Researcher: The target is a transcriptional regulatory protein from Bacillales, possibly just one domain of it.

Target sequence: MLKALVIEDDPMVSSINQKYLNSIELVECVGHARTGHEAMDLIATLRPDVILLDIFMPAMNGLELLREIRRKLIGVDVILITAADHPQIVEEAMRLGIIDYIIKPFDFARFRAAMETLKKRHCLFREHTNLNQQLIDSLHASKQKLSTGEPAAPPKGIDAVTLQMIREKLAASGTPPSAQDIADQLQLSRITARKYLEYMCETDEITLDLKYSAKGRPTKLYIYKGKM

Starting 89-residue minibinder: DREERVEEIFESIKDPDDRRFLQREFRYAKVYAESLAEISPGQSKQEIIEEIREIMDAHFEKHPIEANKKEIRRKLFAALLKMLKEALS

A model of the two together, with the target as the first chain:
């Protein structure tokens, strides 16, 4: 069970992060903080495994909080949540050691991907096995992206990691899936799965087919063009 | 065509700083509302919409705006809730 602390001043983002955490198996939100003082107190008392840190909040200096966490040698993992408005600040945070960073606004699929990566890392190091280069490389999602030769960056609201997960499921499917089938397999909403599938249709990576159903509305099925 | 109507509302905002603030707020709210609907599969459409409204109301209390802009903000988020309601159908 991973214990997570949310450090976020905005009640909308804070509420969403808490709900996201509590919807993921073996992950629990143990609290939330709106100030640096409150965050340091809660880190000390709740002993979270991970903090979700929004660094670009005007009322909370999140970069200074990260510096203080590292200066005090507090062994907590950090996932940075950023607006991507200040790349130099993000670069400094990365040098201070973070597990992942997520650009706001983000959907549940991207958030879940970050949490699954953290769970994998935690499980690997807990086993106390000897490490080799292949094991270490498996922890870096960017290596898989580089080896696949992914095309130009997708538009806003489309996350490249989630897009690749959907692509892989489509390519592995023996029959054309519906948006609901993709949603179920990847634990996404139908709304989110449809958003990605429609984008992939617009870029001609997949094609749409219609299957009439007894429920009155035709079911949209998606056919992967992976033979290209 | 609700997205085009939302863009018309943004274009009606003459102060560029106000327009950018409301555009960012709407974009954040849209992504988060859609994602909350994603993680609430056992709830009714009405329950999901009401939860999102409560979260948005708390956000608005935290981030008050000038009275002359409150109606525009309300129109934008009413449009968001209608877009979400249609998507959940």
């Amino acid at each position: 069970m991973l214990k997570a602390l949310v450090i976020e001043d905005d009640p909308m983002v804070s509420s969403i992060n808490q709900k996201y955490l509590n919807s993921i198996e073996l992950v629990e939100c143990v609290g939330h903080a709106r100030t640096g003082h409150e965050a340091m107190d809660l880190i000390a008392t709740l002993r979270p495994d991970v903090i979700l840190l929004d660094i670009f909040m005007p009322a909370m200096n999140g970069l200074e909080l990260l510096r203080e966490i590292r200066r005090k040698l507090i062994g907590v993992d950090v996932i940075l949540i950023t607006a991507a408005d200040h790349p130099q600040i993000v670069e400094e945070a990365m040098r201070l050691g973070i597990i992942d960073y997520i650009i706001k606004p983000f959907d549940f699929a991207r958030f879940r991907a970050a949490m699954e990566t953290l769970k994998k890392r935690h499980c690997l190091f807990r086993e106390h096995t000897n490490l080799n280069q292949q094991l270490i490389d498996s922890l870096h999602a960017s290596k898989q992206k580089l080896s696949t030769g992914e095309p130009a960056a997708p538009p806003k609201g489309i996350d490249a990691v989630t897009l690749q997960m959907i692509r892989e499921k489509l390519a592995a499917s023996g029959t054309p899936p519906s948006a609901q089938d993709i949603a179920d397999q990847l634990q996404l909403s139908r709304i989110t799965a449809r958003k990605y599938l429609e984008y992939m249709c617009e870029t001609d990576e997949i094609t749409l087919d219609l299957k009439y159903s007894a429920k009155g509305r035709p079911t949209k099925l998606y056919i992967y063009k992976g033979k290209m | 065509d609700r997205e085009e109507r939302v863009e018309e509302i943004f274009e009606s905002i003459k102060d560029p700083d106000d327009r950018r603030f409301l555009q960012r707020e709407f974009r954040y709210a849209k992504v988060y509302a859609e994602s909350l609907a994603e993680i609430s599969p056992g709830q009714s459409k009405q329950e999901i919409i009401e939860e999102i409204r409560e979260i948005m109301d708390a956000h608005f209390e935290k981030h008050p705006i000038e009275a002359n802009k409150k109606e525009i903000r309300r129109k934008l988020f009413a449009a968001l809730l209608k877009m979400l309601k249609e998507a959940l159908s």

Where do they meet?

Modeller: Binder helices 2 and 3 cover a largely hydrophobic target patch that includes Met12, Ile16, Tyr20, Pro105, Phe106 and Phe108, bordered by Asp10 and Lys19. All structures and effects here are computed predictions, not measurements.

Researcher: What happens to affinity when the binder takes Arg27→Phe and Ser35→Met?

Modeller: Predicted affinity falls sharply. Binder Arg27 lay against target Pro105, while Ser35 hydrogen-bonded to target Tyr20 and the Phe108 backbone. Methionine may crowd that spot, but the candidate cannot be placed reliably.

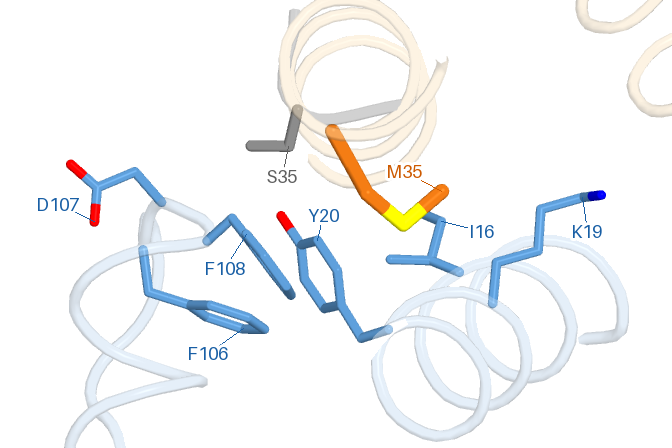
Binder Ser35→Met near target Tyr20 and Phe108, with the old side chain gray, the new one orange and target residues blue. Throughout, dashed lines are the polar contacts of just the one model drawn; only those that persist from model to model count as bonds in the text.

Researcher: Would Glu38→Trp, Ile55→Asn and Ala58→Lys bind more weakly or strongly than the baseline, our best design so far?

Modeller: Much more weakly, by prediction. Binder Glu38 hydrogen-bonded to target Ser189 and Thr192, Ile55 touched target Met12 and Ser15, and Ala58 grazed target Pro11. Polar asparagine may cover methionine poorly, though the new arrangement is uncertain.

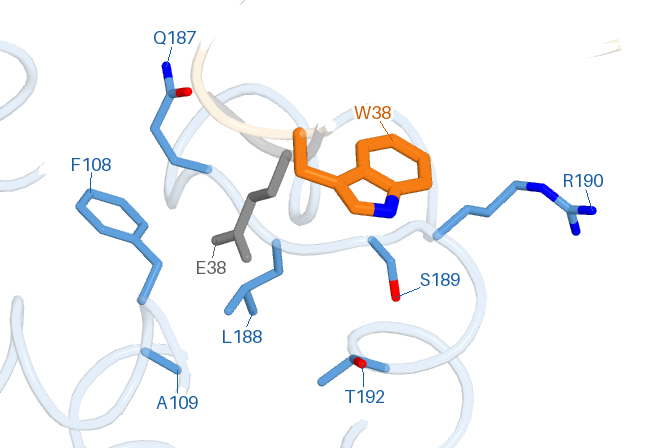
Binder Glu38→Trp near target Phe108, Ser189 and Thr192.

Researcher: Does a candidate with Arg27→Ser, Tyr28→Arg and Ile39→Lys bind more tightly?

Modeller: No, predicted binding is far weaker, with no dependable structure. Binder Arg27 and Tyr28 met target Pro105, and Ile39 met target Lys19, Tyr20 and Phe108. Lysine plausibly suits neither those rings nor the neighbouring positive charge.

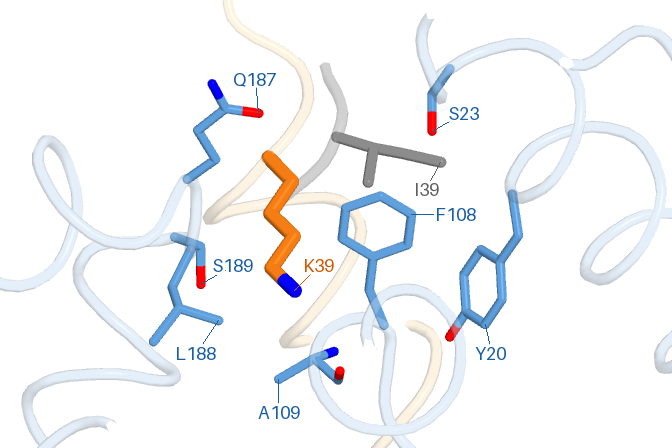
Binder Ile39→Lys near target Tyr20 and Phe108.

Researcher: What do Val31→Arg, Tyr32→Glu and Ser35→Lys do to affinity?

Modeller: Computed affinity drops steeply. Binder Val31 and Tyr32 covered target Pro105 and Phe106, with the tyrosine also reaching target Met12, Val13 and Ile16. The new contacts are unresolved, but burying charges there is probably costly.

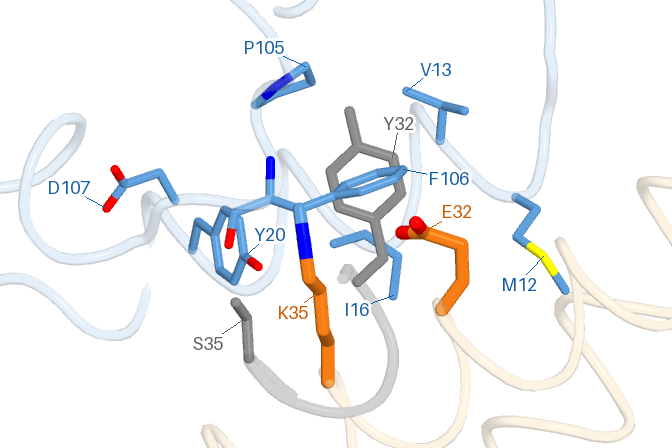
Binder Tyr32→Glu and Ser35→Lys near target Ile16, Tyr20 and Phe106.

Researcher: Weaker or stronger with Arg27→Met, Tyr32→Phe and Ser89→Gln?

Modeller: Weaker, the prediction says. Binder position 32 keeps its ring but loses its hydroxyl, position 27 loses its charge, and Ser89 only brushed target Arg190. Without a trustworthy placement, the cause stays open.

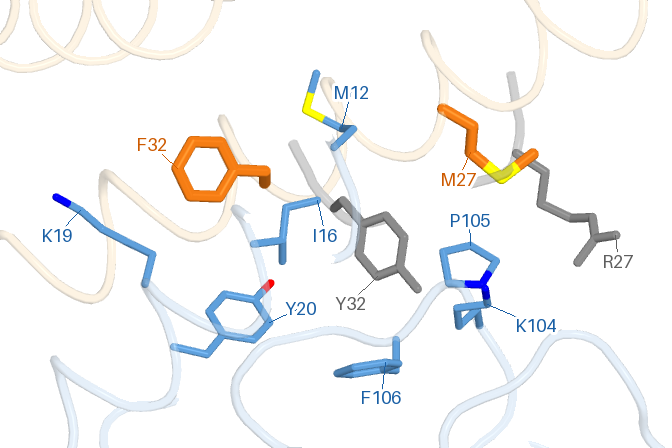
Binder Tyr32→Phe and Arg27→Met near target Met12, Ile16 and Pro105.

Researcher: Do Asp1→Gly, Tyr28→Gln and Ser35→Gly tighten binding?

Modeller: Yes, predicted binding is far tighter, and this becomes the baseline. Binder position 28 keeps target Pro105 and trades target Lys104 for Met12. Gly35 gives up serine's hydrogen bonds and just grazes target Tyr20, while position 1 makes no lasting contact either way. Smaller side chains may let helix 2 settle better, but no mutation can be credited alone.

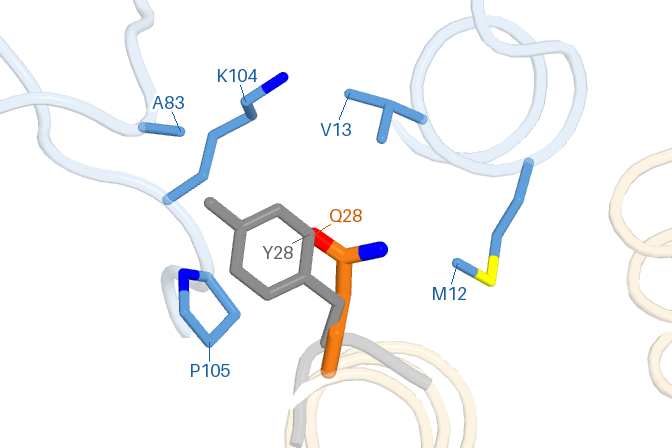
Binder Tyr28→Gln near target Met12, Lys104 and Pro105.

Researcher: What happens on adding Tyr32→Trp, Glu51→Tyr and Lys62→His?

Modeller: Modelled affinity falls a long way. Binder Trp32 loses target Pro105 and Phe106, and Tyr51 touches target Lys19 without glutamate's salt bridge. Those losses seem to outweigh His62's added contact with target Asp10.

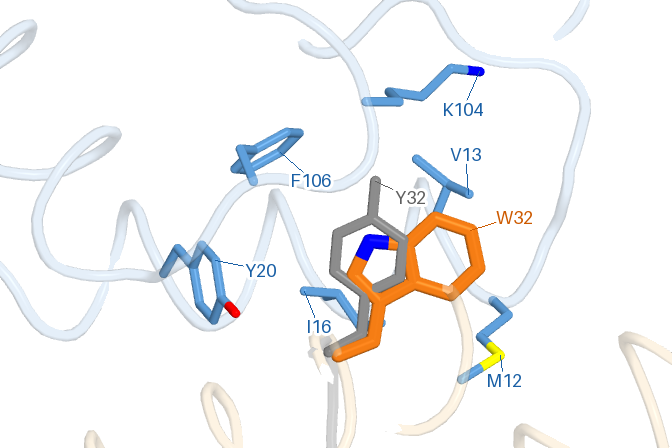
Binder Tyr32→Trp near target Met12, Val13 and Ile16.

Researcher: Would Val31→Thr, Met56→Phe and His63→Val weaken or strengthen binding?

Modeller: They are expected to weaken it greatly. Binder Thr31 keeps valine's partners, but position 56 leaves target Met12, and both position 63 and His59 lose hydrogen bonds to target Asp10. Helix 3 appears less well anchored.

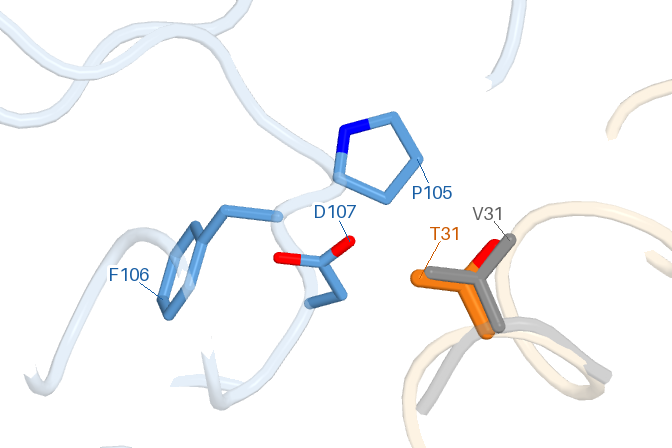
Binder Val31→Thr near target Pro105, Phe106 and Asp107.

Researcher: Is binding tighter with Glu38→Gln, Ile39→Val and Glu51→Lys?

Modeller: No, it is predicted to be weaker. Binder positions 38 and 39 keep their partners, but Lys51 abandons the salt bridge to target Lys19, presumably because like charges repel.

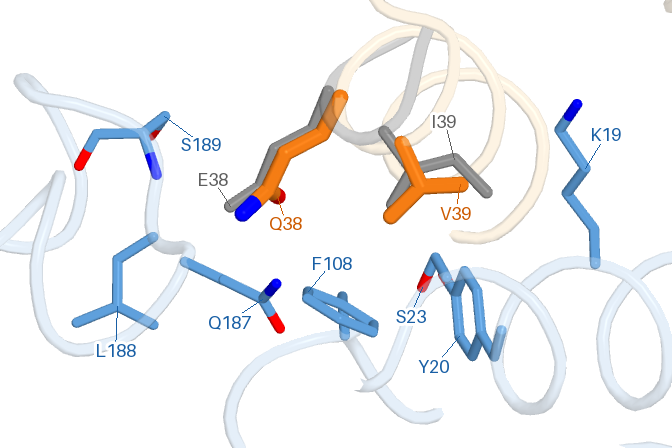
Binder Ile39→Val and Glu38→Gln near target Tyr20, Ser23 and Phe108.

Researcher: How does affinity respond to Tyr32→Leu, Ile39→Val and Lys62→Tyr?

Modeller: It falls heavily in the prediction. Binder Leu32 gains a backbone hydrogen bond to target Tyr20 but loses Pro105 and Phe106, and Val39 loses target Lys19. Tyr62 adds a hydrogen bond to target Asp9, apparently too little to offset the smaller side chains' reduced reach.

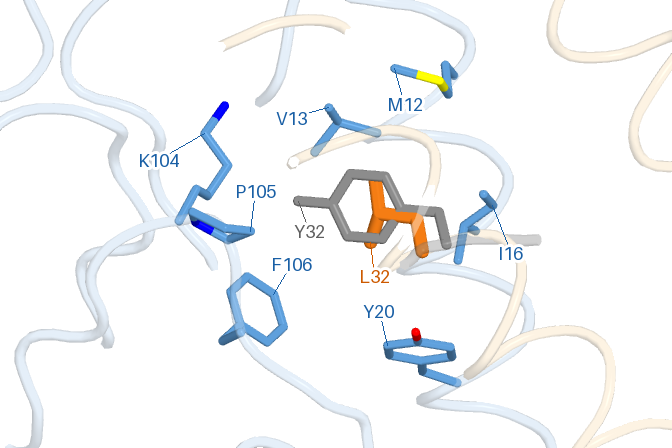
Binder Tyr32→Leu near target Tyr20, Pro105 and Phe106.

Researcher: Weaker or stronger with Leu36→Met, Glu51→Gln and Ile55→Phe?

Modeller: Far weaker, as modelled. Binder Met36 and Phe55 both gain target Ile16, but Phe55 leaves target Met12, and neutral Gln51 cannot keep the salt bridge. The added packing seems a poor exchange.

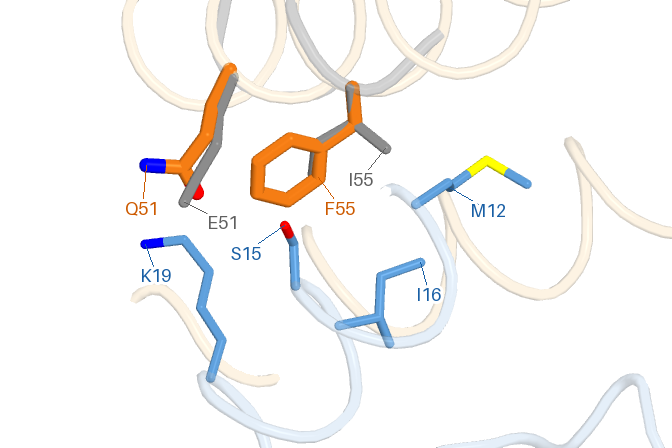
Binder Ile55→Phe and Glu51→Gln near target Met12, Ile16 and Lys19.

Researcher: Do Gln28→Lys, Glu38→Asp and Glu51→Asn give tighter binding than the baseline?

Modeller: No, computed binding is much weaker. Binder Lys28 gains a salt bridge to target Asp10, and Asp38 hydrogen-bonds to target Ser189 and Thr192. However, Lys28 leaves target Pro105, Asn51 leaves target Lys19, and His63 loses its bond to target Asp10. New polar contacts must pay for shedding water, so they may not compensate.

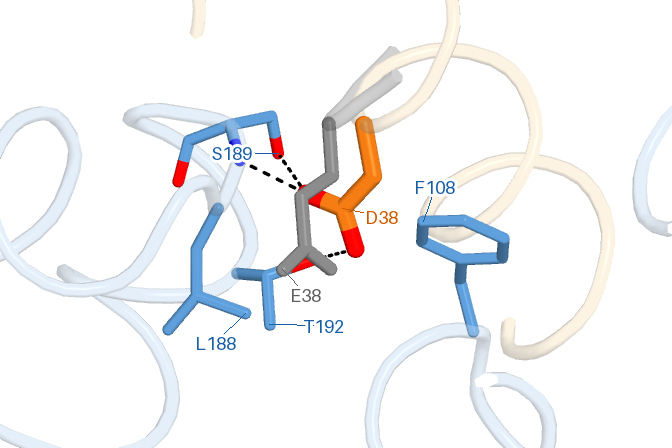
Binder Glu38→Asp near target Phe108, Ser189 and Thr192.

Researcher: What happens with Arg2→Pro, Phe10→Ile and Lys62→Tyr?

Modeller: Predicted affinity plunges. Binder position 62 moves from target Pro11 to skim Arg34, while binder Val31 and Tyr32 lose target Phe106 and Pro105 respectively. Binder positions 2 and 10 have no stable target contact before or after, so an indirect effect through the fold is possible.

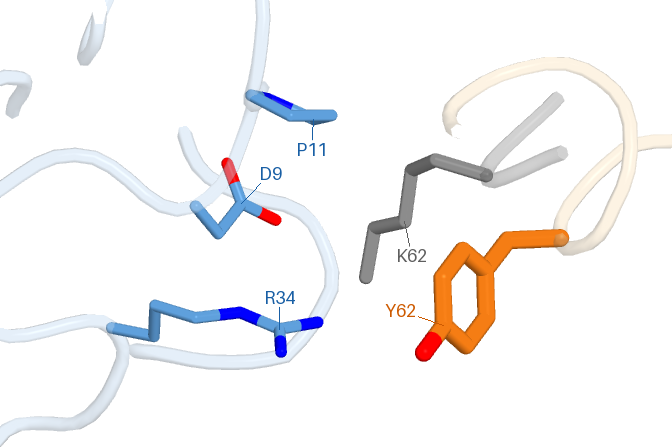
Binder Lys62→Tyr near target Asp9, Pro11 and Arg34.

Researcher: Would a Val31→Asn and Gly35→Val candidate bind more weakly or strongly?

Modeller: Much more weakly, by prediction, and its placement is unclear. Asparagine puts a polar group where valine covered target Pro105 and Phe106, and a branched side chain may not fit where glycine skimmed target Tyr20.

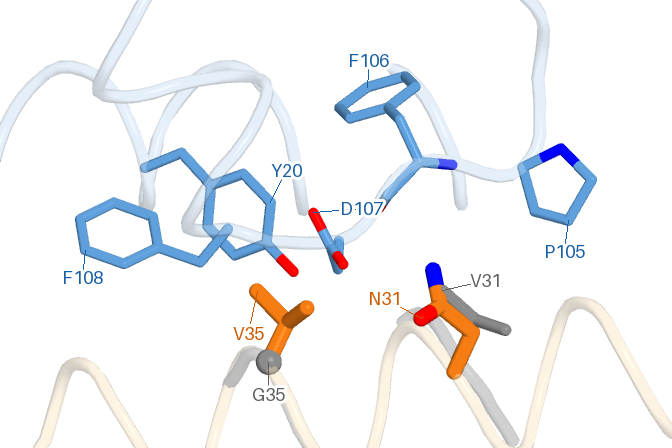
Binder Val31→Asn and Gly35→Val near target Tyr20, Pro105 and Phe106.

Researcher: Do Leu36→Phe and Glu51→Lys tighten binding?

Modeller: No, modelled binding weakens. Binder Phe36 adds target Ile16, and Ser40 hydrogen-bonds to target Lys19. But charge reversal again removes the salt bridge, and binder Met56 and Glu38 lose target Met12 and Phe108, which probably costs more.

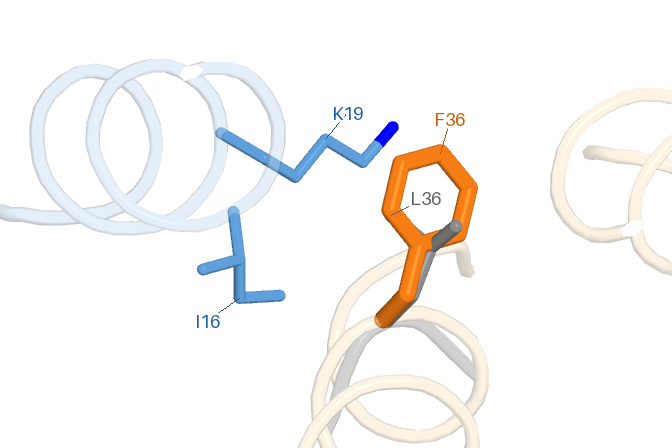
Binder Leu36→Phe near target Ile16 and Lys19.

Researcher: What do Arg27→Met and Gln28→Trp do to affinity?

Modeller: Predicted affinity falls. Binder Met27 rests more fully on target Pro105, while Trp28 swaps target Met12 for Lys104. That echoes the starting tyrosine, hinting that large rings suit this position less well.

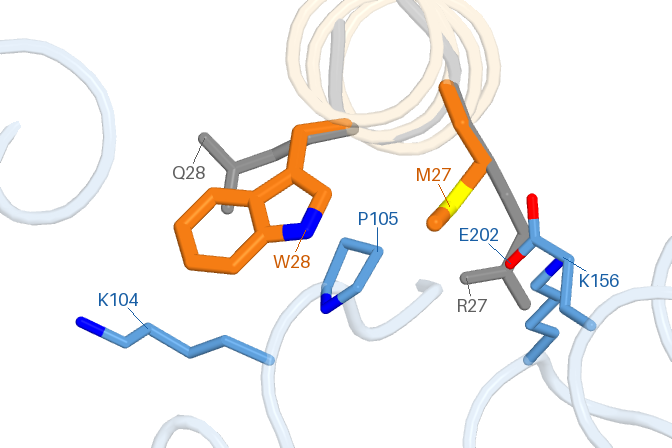
Binder Gln28→Trp and Arg27→Met near target Lys104 and Pro105.

Researcher: Weaker or stronger with Ala29→Val and Tyr32→Leu?

Modeller: Far weaker is the prediction, with no reliable arrangement. Binder Ala29 only grazed target Met12, whereas Tyr32 spanned from there to target Phe106. Leucine may again be too short.

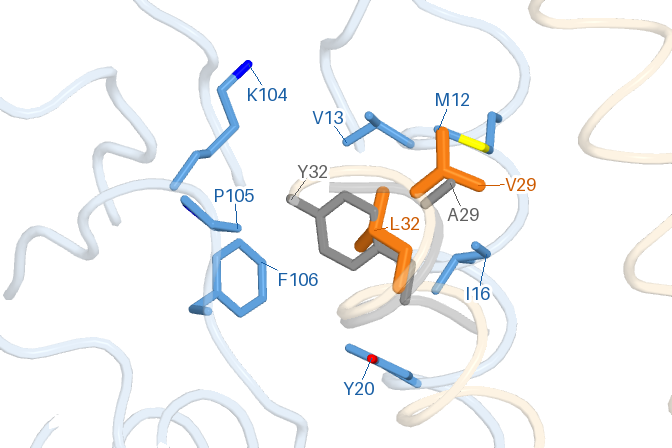
Binder Tyr32→Leu and Ala29→Val near target Met12, Pro105 and Phe106.

Researcher: Does a candidate with Ala29→Gln and Lys62→Tyr bind more tightly?

Modeller: Yes, it is predicted to, and both mutations join the baseline. Binder Gln29, like alanine, just brushes target Met12. Tyr62 keeps target Pro11, adds packing against Asp9 and Asp10, and hydrogen-bonds to Asp9. That plausibly helps, although it is never isolated, and the same mutation appeared in much poorer candidates with other companions.

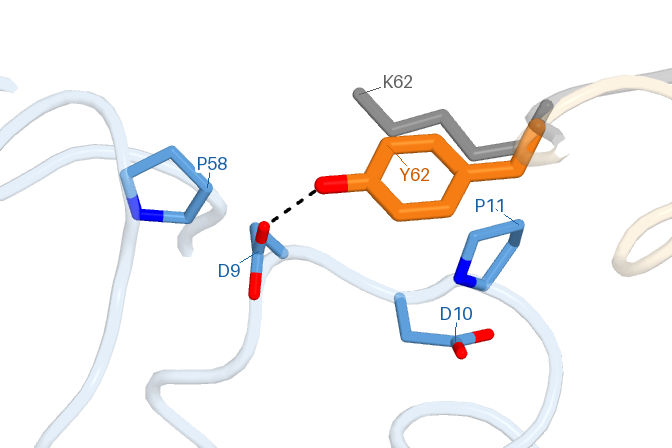
Binder Lys62→Tyr near target Asp9, Asp10 and Pro11.

Researcher: Which design is best overall?

Modeller: That one, with far stronger predicted binding than the start. It carries Asp1→Gly, Tyr28→Gln, Ala29→Gln, Ser35→Gly and Lys62→Tyr.

Final sequence: GREERVEEIFESIKDPDDRRFLQREFRQQKVYAEGLAEISPGQSKQEIIEEIREIMDAHFEYHPIEANKKEIRRKLFAALLKMLKEALS

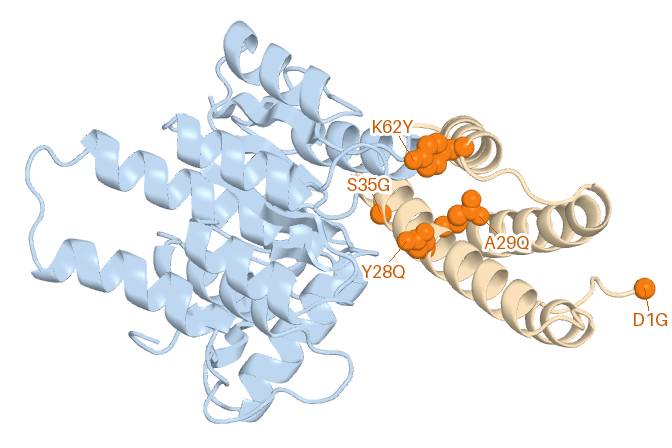
The final complex, with the target pale blue, the binder pale orange and side chains that differ from the start as orange spheres.

Researcher: What does this target want from a binder?

Modeller: The mutations came in groups, so individual preferences are inferences. On binder helix 2, the predictions favor Tyr32 bridging target Met12 and Ile16 to the Pro105–Phe106 loop, supported by hydrophobic binder residues Val31, Leu36 and Ile39. They also favor glutamine over a large ring at 28, and tiny glycine at 35, facing target Tyr20.

On binder helix 3, they favor acidic Glu51 paired with target Lys19, nonpolar Ile55 and Met56 against target Met12, and His59 hydrogen-bonding to target Asp10. With those in place, Tyr62 can extend the interface to target Asp9.

They argue against charges on the hydrophobic patch, bulk at binder position 35, replacing Tyr32, or giving up the Glu51 salt bridge for extra contacts elsewhere.